Fitting an antibody to an ArnR1-like winged helix domain

The surface this antibody covers is mostly helical, with a loop rich in positive charge, exposed lysine and arginine side chains, and a hydrophobic patch. It belongs to an ArnR1-like winged helix-turn-helix domain-containing protein from Methanosarcinaceae.

Target sequence: MIHLGGINIKRRSKTDIAEEILKVAMNGANKTHIVNEANINFNIASRYLEMLNEKELIKHENGFFITTDKGKIFHGIAKELKL

Starting antibody Fv: VH: EVQLVESGGGLVQPGGSLRLSCAASGFTLSSFRTNWVRQAPGKGLEWVGEIEAGNPSPTTHYAESVKGRFTISRDDSKNSLYLQMNSLKTEDTAVYYCAREEITTNSDSDSDEDNVPWGQGTTVTVSS VL: DIVMTQTPLSLSVTPGQPASISCKSSQSLSLGPIFGYLNWVLQKPGQSPQRLIYEVSKRDSGVPDRFSGSGSGTDFTLKISRVEAEDVGVYYCMQDNSPFTFGQGTKLEIK

Folding the sequences together gives this model.
């Protein structure tokens, strides 16, 4: 087992990353806020936001991303299932 | 054209070391999680490890069978992924592939070759 | 890790006949109707693996429509409605939500 400063860093699944983005955007967030809070880079954030927007889990308005009601339901399921 | 090309395979004795390379073209490698996957002769595909997207210190994760012996790194200036293999064992004999993690959408099949094919692989033979 | 179990491990099929391959996962690979992490990969003789189906049922570009994927939860199926000589090779189911894991492979041959 390899530790980073004595900390075991666990891999995040695609579901984990999507759940974290939806959580950050619950009350609206710009991309920079999402990048920082979900600890991902801009390119990965852009790809996830495009996917989540297409699946209607997040909406994009004037540079801000807001988790939809469908997205809030998905977030609850993803967190519970821990896929 | 979007592609991944593996190289650096060869014949090595048990206990030896070898470094594999994977050169990416047509996309920025550091923008994607990327993986090493291997296939022993006559066997199926086995995940070896991954390196996360982004900078400055992307994390890596490894299959239990290679943990502590293999190290994945990326050189962004060369758009290349590396697999350093130390303390090689005969069971490490395989064709090694690099593969990009794909993030898919309902319409991503129309995004003009957004998927990256697996490369041809590079063969590592560990034998005395 | 998510364990993927394929059946059968080999198939011998008369040209023009259908083929069906099953894949079972140790954990659900679909999260409601929105996310599917199940892919099908073909490795033709002497070639590297290539993706045929992604997101359970979506065909990659250039994949003939005689290939279809279906399933949900832990049970998935690849069907070839009419097998052709060019379809020979080893078919793997693969999941890409967690670290990549693969089924054992199903070798398809023409008899």
């Amino acid at each position: 087992m390899i530790h980073l400063g004595g900390i075991n860093i666990k891999r995040r699944s695609k579901t984990d990353i999507a759940e974290e983005i939806l959580k950050v955007a619950m009350n609206g967030a710009n991309k920079t806020h999402i990048v920082n809070e979900a600890n991902i880079n801009f390119n990965i954030a852009s790809r996830y936001l495009e996917m989540l927007n297409e699946k209607e889990l997040i909406k994009h308005e004037n540079g801000f991303f807001i988790t939809t009601d469908k997205g809030k339901i998905f977030h609850g399921i993803a967190k519970e299932l821990k896929l | 054209e979007v592609q991944l090309v593996e190289s650096g395979g060869g014949l090595v004795q048990p206990g030896g070391s070898l470094r594999l390379s994977c050169a990416a073209s047509g996309f920025t490698l550091s923008s994607f999680r990327t993986n090493w996957v291997r296939q022993a002769p006559g066997k199926g595909l086995e995940w070896v490890g991954e390196i996360e997207a982004g900078n400055p210190s992307p994390t890596t994760h490894y299959a239990e069978s290679v943990k502590g012996r293999f190290t994945i790194s990326r050189d962004d200036s060369k758009n290349s992924l590396y697999l350093q293999m130390n303390s090689l064992k005969t069971e490490d004999t395989a064709v090694y592939y690099c593969a990009r993690e794909e993030i898919t959408t309902n319409s991503d099949s129309d995004s003009d070759e957004d998927n990256v094919p697996w490369g041809q692989g590079t063969t590592v033979t560990v034998s005395s | 890790d998510i364990v993927m179990t394929q059946t059968p491990l080999s198939l011998s099929v008369t040209p023009g006949q259908p083929a069906s391959i099953s894949c079972k996962s140790s954990q659900s690979l679909s999260l409601g109707p929105i996310f599917g992490y199940l892919n099908w990969v073909l490795q033709k003789p002497g070639q590297s693996p290539q993706r045929l189906i992604y997101e359970v049922s979506k065909r990659d570009s250039g994949v003939p429509d005689r290939f279809s994927g279906s399933g949900s939860g832990t049970d998935f199926t690849l069907k070839i409605s009419r097998v052709e000589a060019e379809d020979v090779g080893v078919y793997y189911c693969m999941q890409d939500n967690s670290p990549f894991t693969f089924g054992q492979g199903t070798k398809l041959e023409i008899k």

All structures and binding outcomes here are computed, with nothing measured in the lab. Heavy and light chain residues carry the prefixes H: and L:, target residues have none, and numbering is sequential along each chain. Each variant is built on and compared with the reference, the best design so far.

For this binder, H:N106→E + L:N97→P is predicted to hinder binding severely. In the reference, H:N106 rests against E54, while L:N97 in CDR-L3 hydrogen bonds to K14 and T15. The variant cannot be placed reliably. Proline lacks both a backbone NH and asparagine's amide, and glutamate may repel E54, so either could be responsible.

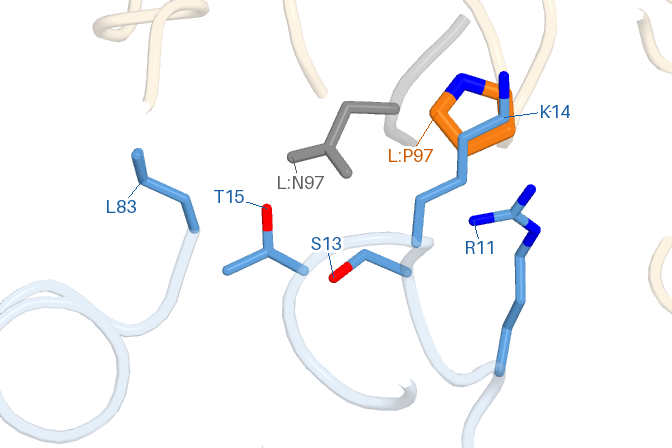
L:N97→P laid onto the reference pose near R11, K14 and T15, with the old side chain gray, the new one orange and target residues blue. In every panel, a dashed line is a polar contact in that particular model; the text counts only contacts that most of the models share.

The binder is changed by H:R33→E + H:E50→Y, and predicted binding suffers. H:R33 in CDR-H1 normally hydrogen bonds to the R12 backbone, and H:E50 in CDR-H2 forms a salt bridge with R11. The new pose is uncertain, but both substitutions plausibly loosen the hold on this basic loop.

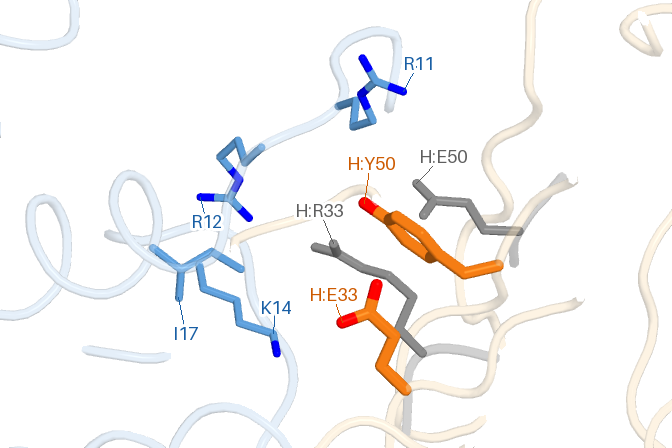
H:R33→E + H:E50→Y beside R11, R12, K14 and I17.

Against the reference, the H:I103→E + L:E55→A variant is predicted to bind more weakly. H:I103 in CDR-H3 sits among I44, R47 and Y48, and L:E55 in CDR-L2 pairs with K55. No dependable pose emerges, though burying a charge and removing a salt bridge are both likely costs.

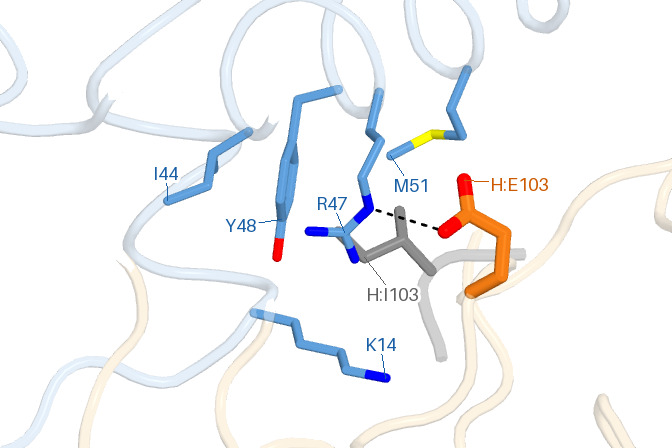
H:I103→E among I44, R47, Y48 and M51.

Following H:A53→Y + H:T104→L, the target is expected to be bound about as well as by the reference. In CDR-H2, an alanine that grazes N41 becomes a tyrosine lying against I44, while H:104 only brushes M51 either way. The extra bulk brings no evident gain and is not kept.

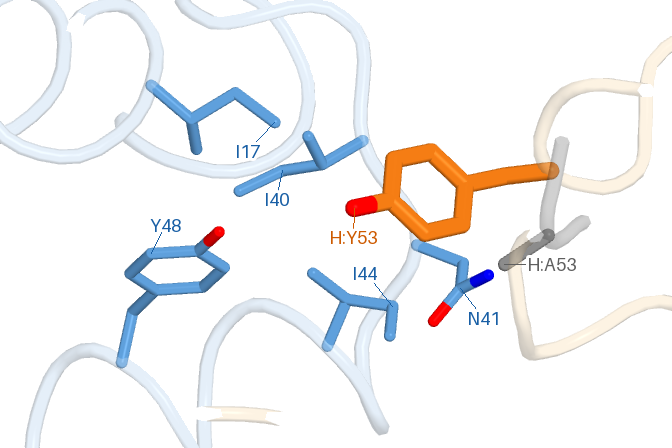
H:A53→Y near N41, I44 and Y48.

With H:E101→H + L:L31→N, the antibody is predicted to bind far less tightly. H:E101 in CDR-H3 lies against K14, and L:L31 in CDR-L1 nestles among F74, I77, A78, L81 and L83. The variant has no trustworthy pose. Removing an acid beside lysine could hurt, as could putting a polar amide into a hydrophobic patch.

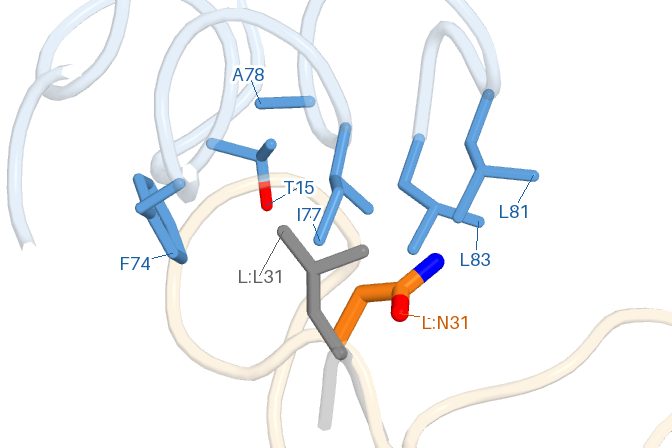
L:L31→N laid onto the reference pose among F74, I77, A78 and L81.

In terms of modelled binding, H:R33→W + H:T104→L is a step backward, with an uncertain pose. Since H:T104→L, at the edge of M51, is tolerated in an earlier pairing, suspicion falls on tryptophan, which may be unable to replace arginine's hydrogen bond to R12.

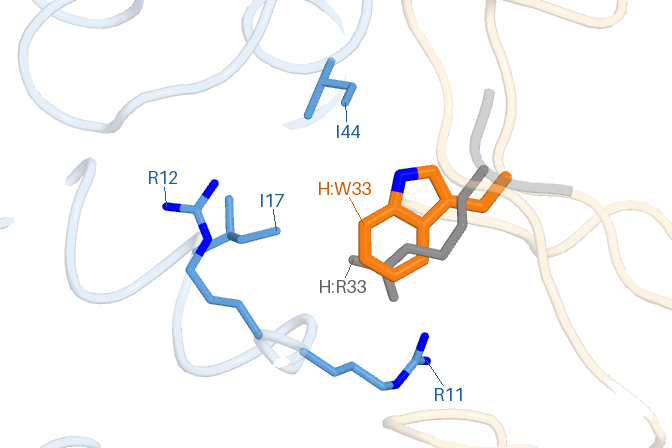
H:R33→W near R11, R12, I17 and I44.

For this binder, L:Y37→F + L:P99→L helps predicted binding. L:F37 in CDR-L1 stays against K14 but gives up tyrosine's hydrogen bond to T15, and leucine in CDR-L3 meets R11 as proline does. L:L31 also loses touch with I77 and L83, so the contacts do not explain the gain. This variant becomes the reference.

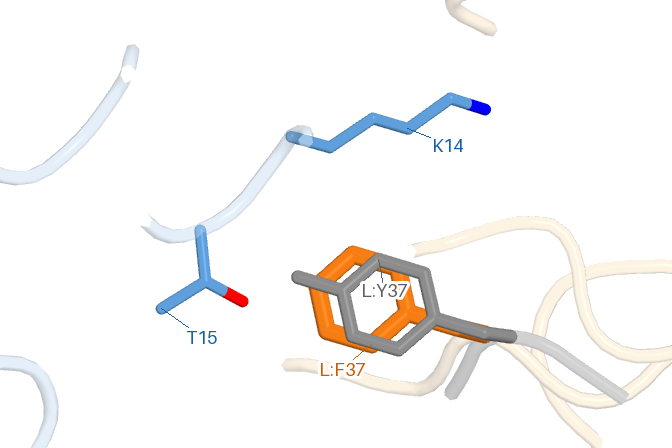
L:Y37→F beside K14 and T15.

The antibody is changed by H:T104→D + L:I34→W, and predicted binding strengthens. Tryptophan in CDR-L1 keeps the backbone hydrogen bond to K55 and spreads over L57, I73, F74 and I77. H:D104 still only skims M51, and H:S31 loses its hydrogen bond to N43. Wider hydrophobic coverage may help, as may extra negative charge near a basic surface. Both substitutions carry forward.

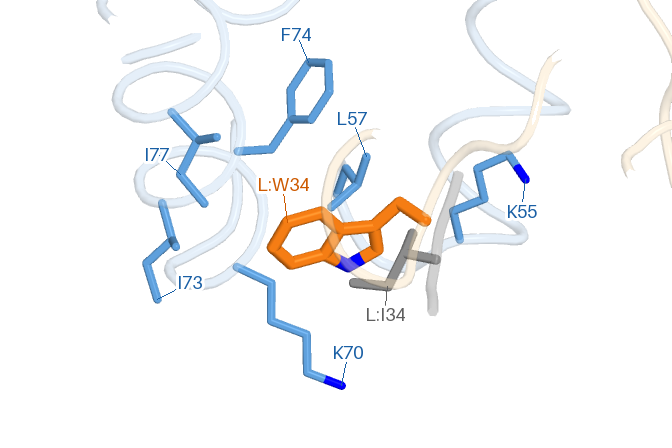
L:I34→W with K55, L57, I73, F74 and I77.

Compared with the reference, the H:S31→D + H:T105→S variant is predicted to bind tighter. Aspartate in CDR-H1 retains a backbone hydrogen bond to N41, leans against that residue and adds a hydrogen bond to N43. H:S105 meets E50 and M51 as threonine does, and H:I103 gains contact with I44. The aspartate's fit is suggestive, but neither substitution is tested alone. Both join the reference.

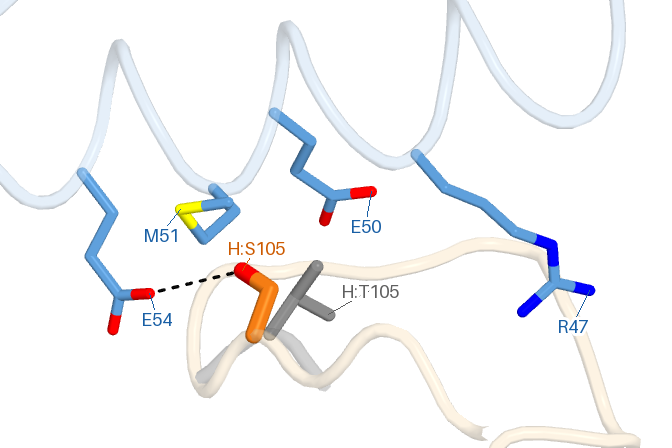
H:T105→S near R47, E50, M51 and E54.

After H:R100→Q + L:F37→Y, the target is expected to be bound far worse than by the reference. Glutamine in CDR-H3 removes a positive charge near R47 and makes no lasting contact, while tyrosine restores the hydrogen bond to T15. Both look helpful on paper. H:D31 eases off N41 and L:W34 off I77, but these changes hardly explain so large a drop.

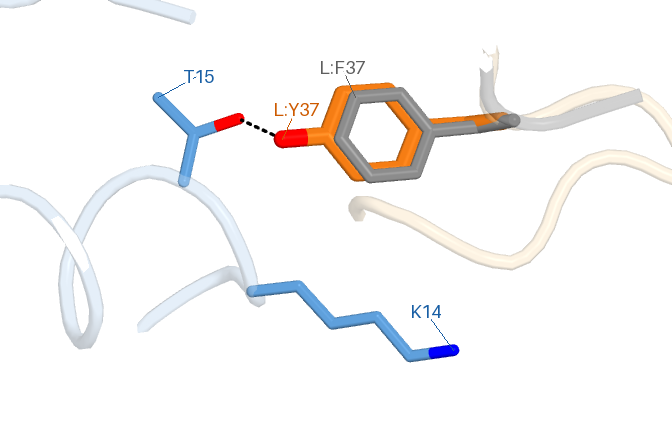
L:F37→Y beside K14 and T15.

Following H:R33→Y + H:E102→Y, this binder is predicted to hold the target much less tightly. H:Y33 trades the R12 hydrogen bond for contact with R11 and I44. H:Y102 keeps its backbone bond to K14 but lacks the negative charge. Nearby, H:D31 lets go of N41 and H:F32 of I44, suggesting a disturbed CDR-H1 that a new salt bridge from H:D104 to K55 cannot offset.

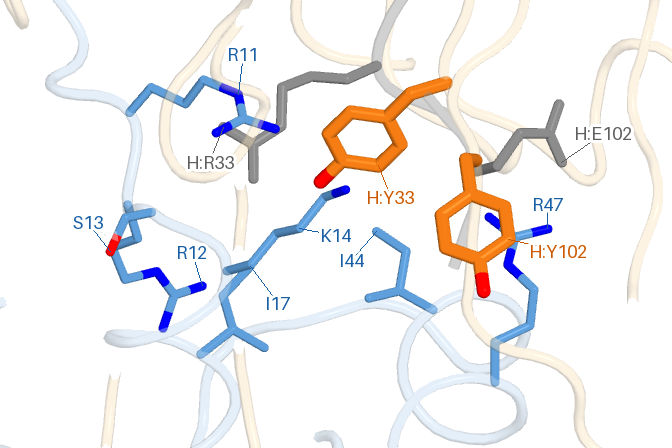
H:R33→Y + H:E102→Y around R11, R12, K14 and I44.

For computed binding, H:D31→N + H:E101→R is a large step backward. Asparagine still touches N43 but loses the hydrogen bonds to it and N41. Arginine only grazes R12 and K14, where glutamate rests against K14, and the salt bridge from H:E50 to R11 disappears. Making the antibody more positive here probably works against it.

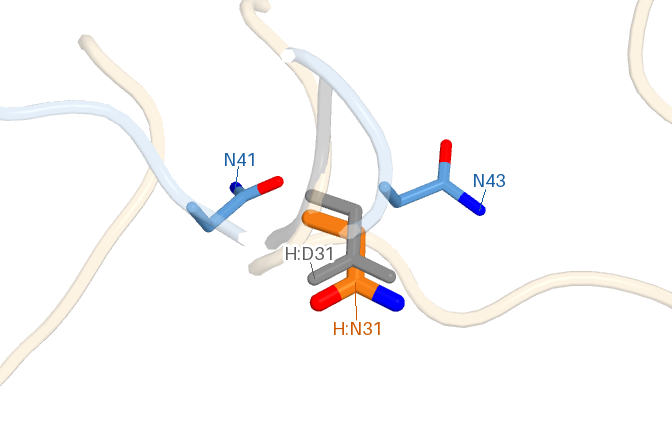
H:D31→N beside N41 and N43.

For this antibody, H:S109→L + L:L31→W is roughly neutral for predicted binding. Leucine gives an unengaged CDR-H3 position a contact with E50. Tryptophan keeps T15, F74 and A78 and exchanges I77 for L81, while H:I103 slips off I44. The patch appears to accept a larger hydrophobic group, but the reference stands.

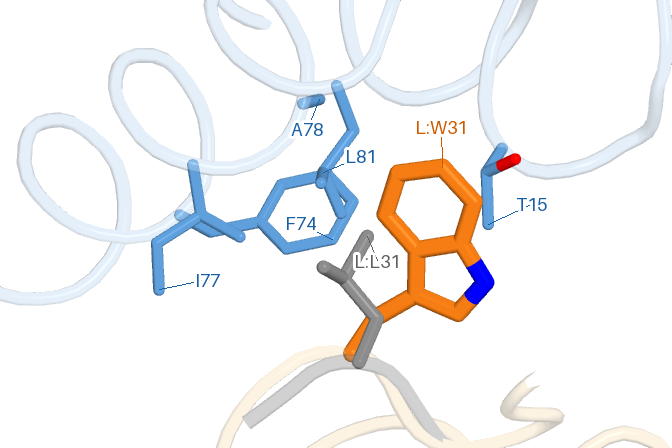
L:L31→W among T15, F74, I77, A78 and L81.

The binder is changed by H:F32→Y + L:F35→L, with essentially no net effect on predicted binding. Tyrosine in CDR-H1 stays against I44 and R47 and adds a hydrogen bond to R47. The smaller leucine in CDR-L1 holds M51, K55 and F74 but loses L57. The effects may cancel or both be small, and neither is kept.

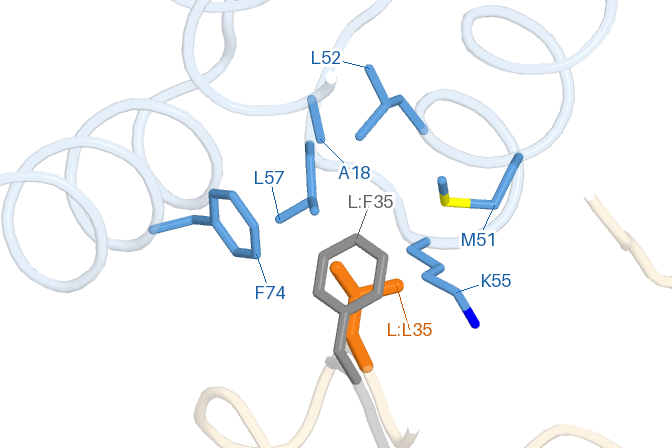
L:F35→L near M51, K55, L57 and F74.

Set side by side, the H:F32→Y + L:S98→Y variant and the reference are predicted to bind about the same. The R47 hydrogen bond appears again, and L:Y98 in CDR-L3 settles against R11 and S13, which serine scarcely reaches. Added contact does not guarantee a gain, and the reference is unchanged.

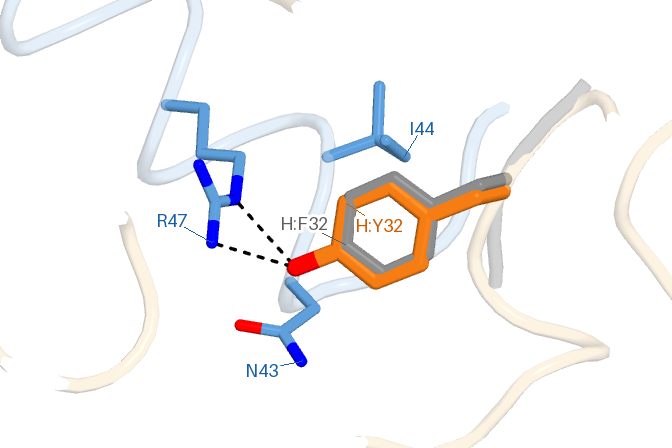
H:F32→Y beside N43, I44 and R47.

Following L:W34→I + L:K58→V, the target is expected to be bound better than by the reference. Isoleucine keeps the K55 backbone-mediated bond and contact with L57 and F74, but gives up I73 and I77. Valine in CDR-L2 makes no stable contact, yet removes a positive charge close to K55. Relief of repulsion is a plausible cause, and tryptophan's wider reach appears dispensable. Both substitutions are kept.

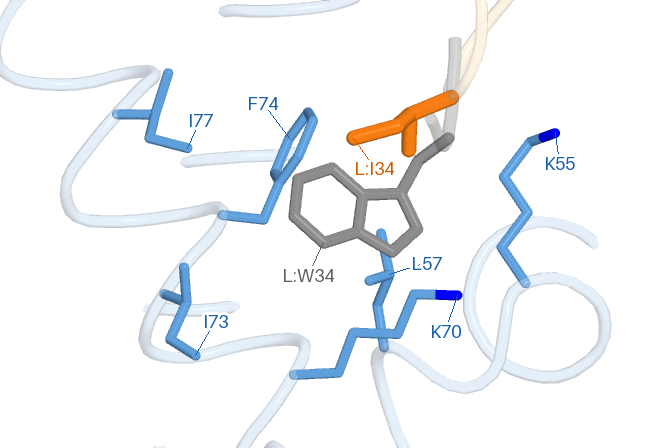
L:W34→I with K55, L57, I73, F74 and I77.

With H:E50→Q + L:S98→Y, this binder is predicted to bind less tightly. Glutamine replaces the R11 salt bridge with a hydrogen bond, and tyrosine again covers R11 and S13. Because that tyrosine is tolerated in another pairing, the lost charge is the likelier cause.

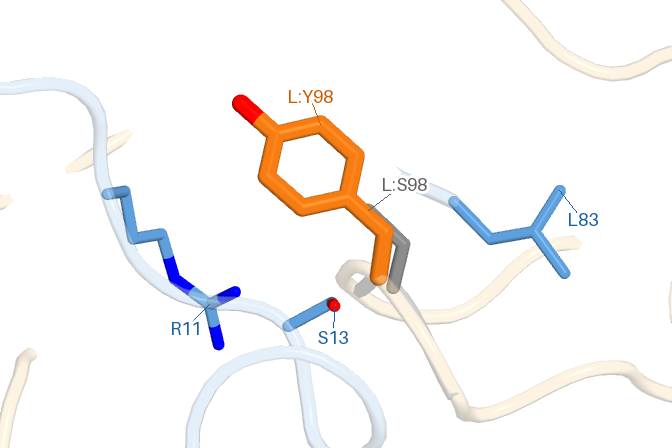
L:S98→Y near R11, S13 and L83.

In terms of predicted binding, H:F32→I + H:E101→D is a major setback. Isoleucine keeps I44 but loses the ring's contact with R47. The shorter aspartate forms a salt bridge with K14 in place of glutamate's close fit, and L:F37 loses a contact with M51. Shape and reach may matter here in addition to charge.

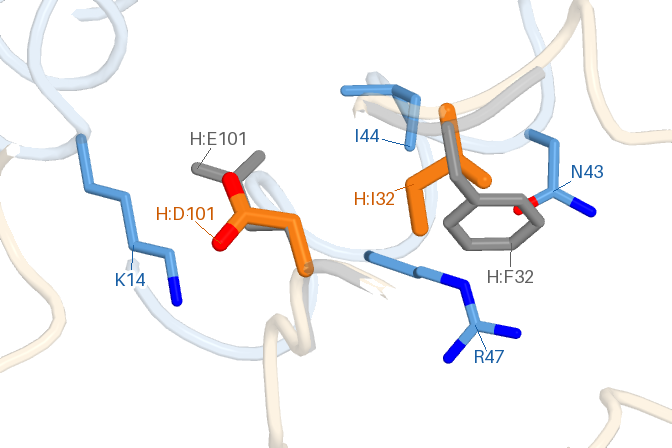
H:F32→I + H:E101→D around K14, N43, I44 and R47.

The best design overall is the reference established by L:W34→I + L:K58→V, with a confidently modelled interface and far better predicted binding than the start. It differs from the start by H:S31→D + H:T104→D + H:T105→S + L:Y37→F + L:K58→V + L:P99→L.

Its sequence: VH: EVQLVESGGGLVQPGGSLRLSCAASGFTLSDFRTNWVRQAPGKGLEWVGEIEAGNPSPTTHYAESVKGRFTISRDDSKNSLYLQMNSLKTEDTAVYYCAREEIDSNSDSDSDEDNVPWGQGTTVTVSS VL: DIVMTQTPLSLSVTPGQPASISCKSSQSLSLGPIFGFLNWVLQKPGQSPQRLIYEVSVRDSGVPDRFSGSGSGTDFTLKISRVEAEDVGVYYCMQDNSLFTFGQGTKLEIK

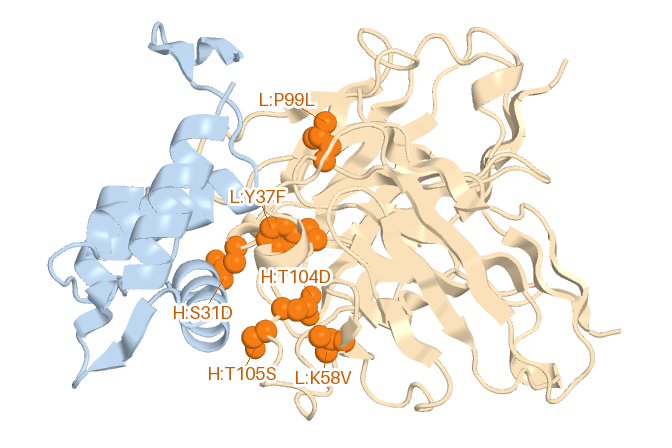
The whole final complex, with the target pale blue, the antibody pale orange and side chains that differ from the start as orange spheres.

The predictions favor a binder that meets this target's basic residues with acids: H:E50 at R11, H:E101 and L:D96 at K14, and L:E55 at K55, with a neutral residue nearby at L:58. They also favor hydrogen bonding partners, namely H:D31 for N41 and N43, H:R33 for the R12 backbone, and L:N97 for K14 and T15.

Hydrophobic side chains carry much of the rest. L:31, L:34 and L:35 cover the patch around M51, L57 and F74, with some freedom in size. H:I103 and an aromatic ring at H:32 suit I44 and R47, and the favored designs have phenylalanine at L:37 against K14 and leucine at L:99 against R11.

Because the substitutions come in pairs, advice on any single position is an inference. Still, the predictions argue against polar residues at L:31 or H:103, proline at L:97, and replacing H:R33, H:E50 or H:E101. They also counsel care before removing an apparently awkward charge such as H:R100, or adding bulk merely to touch more of the target.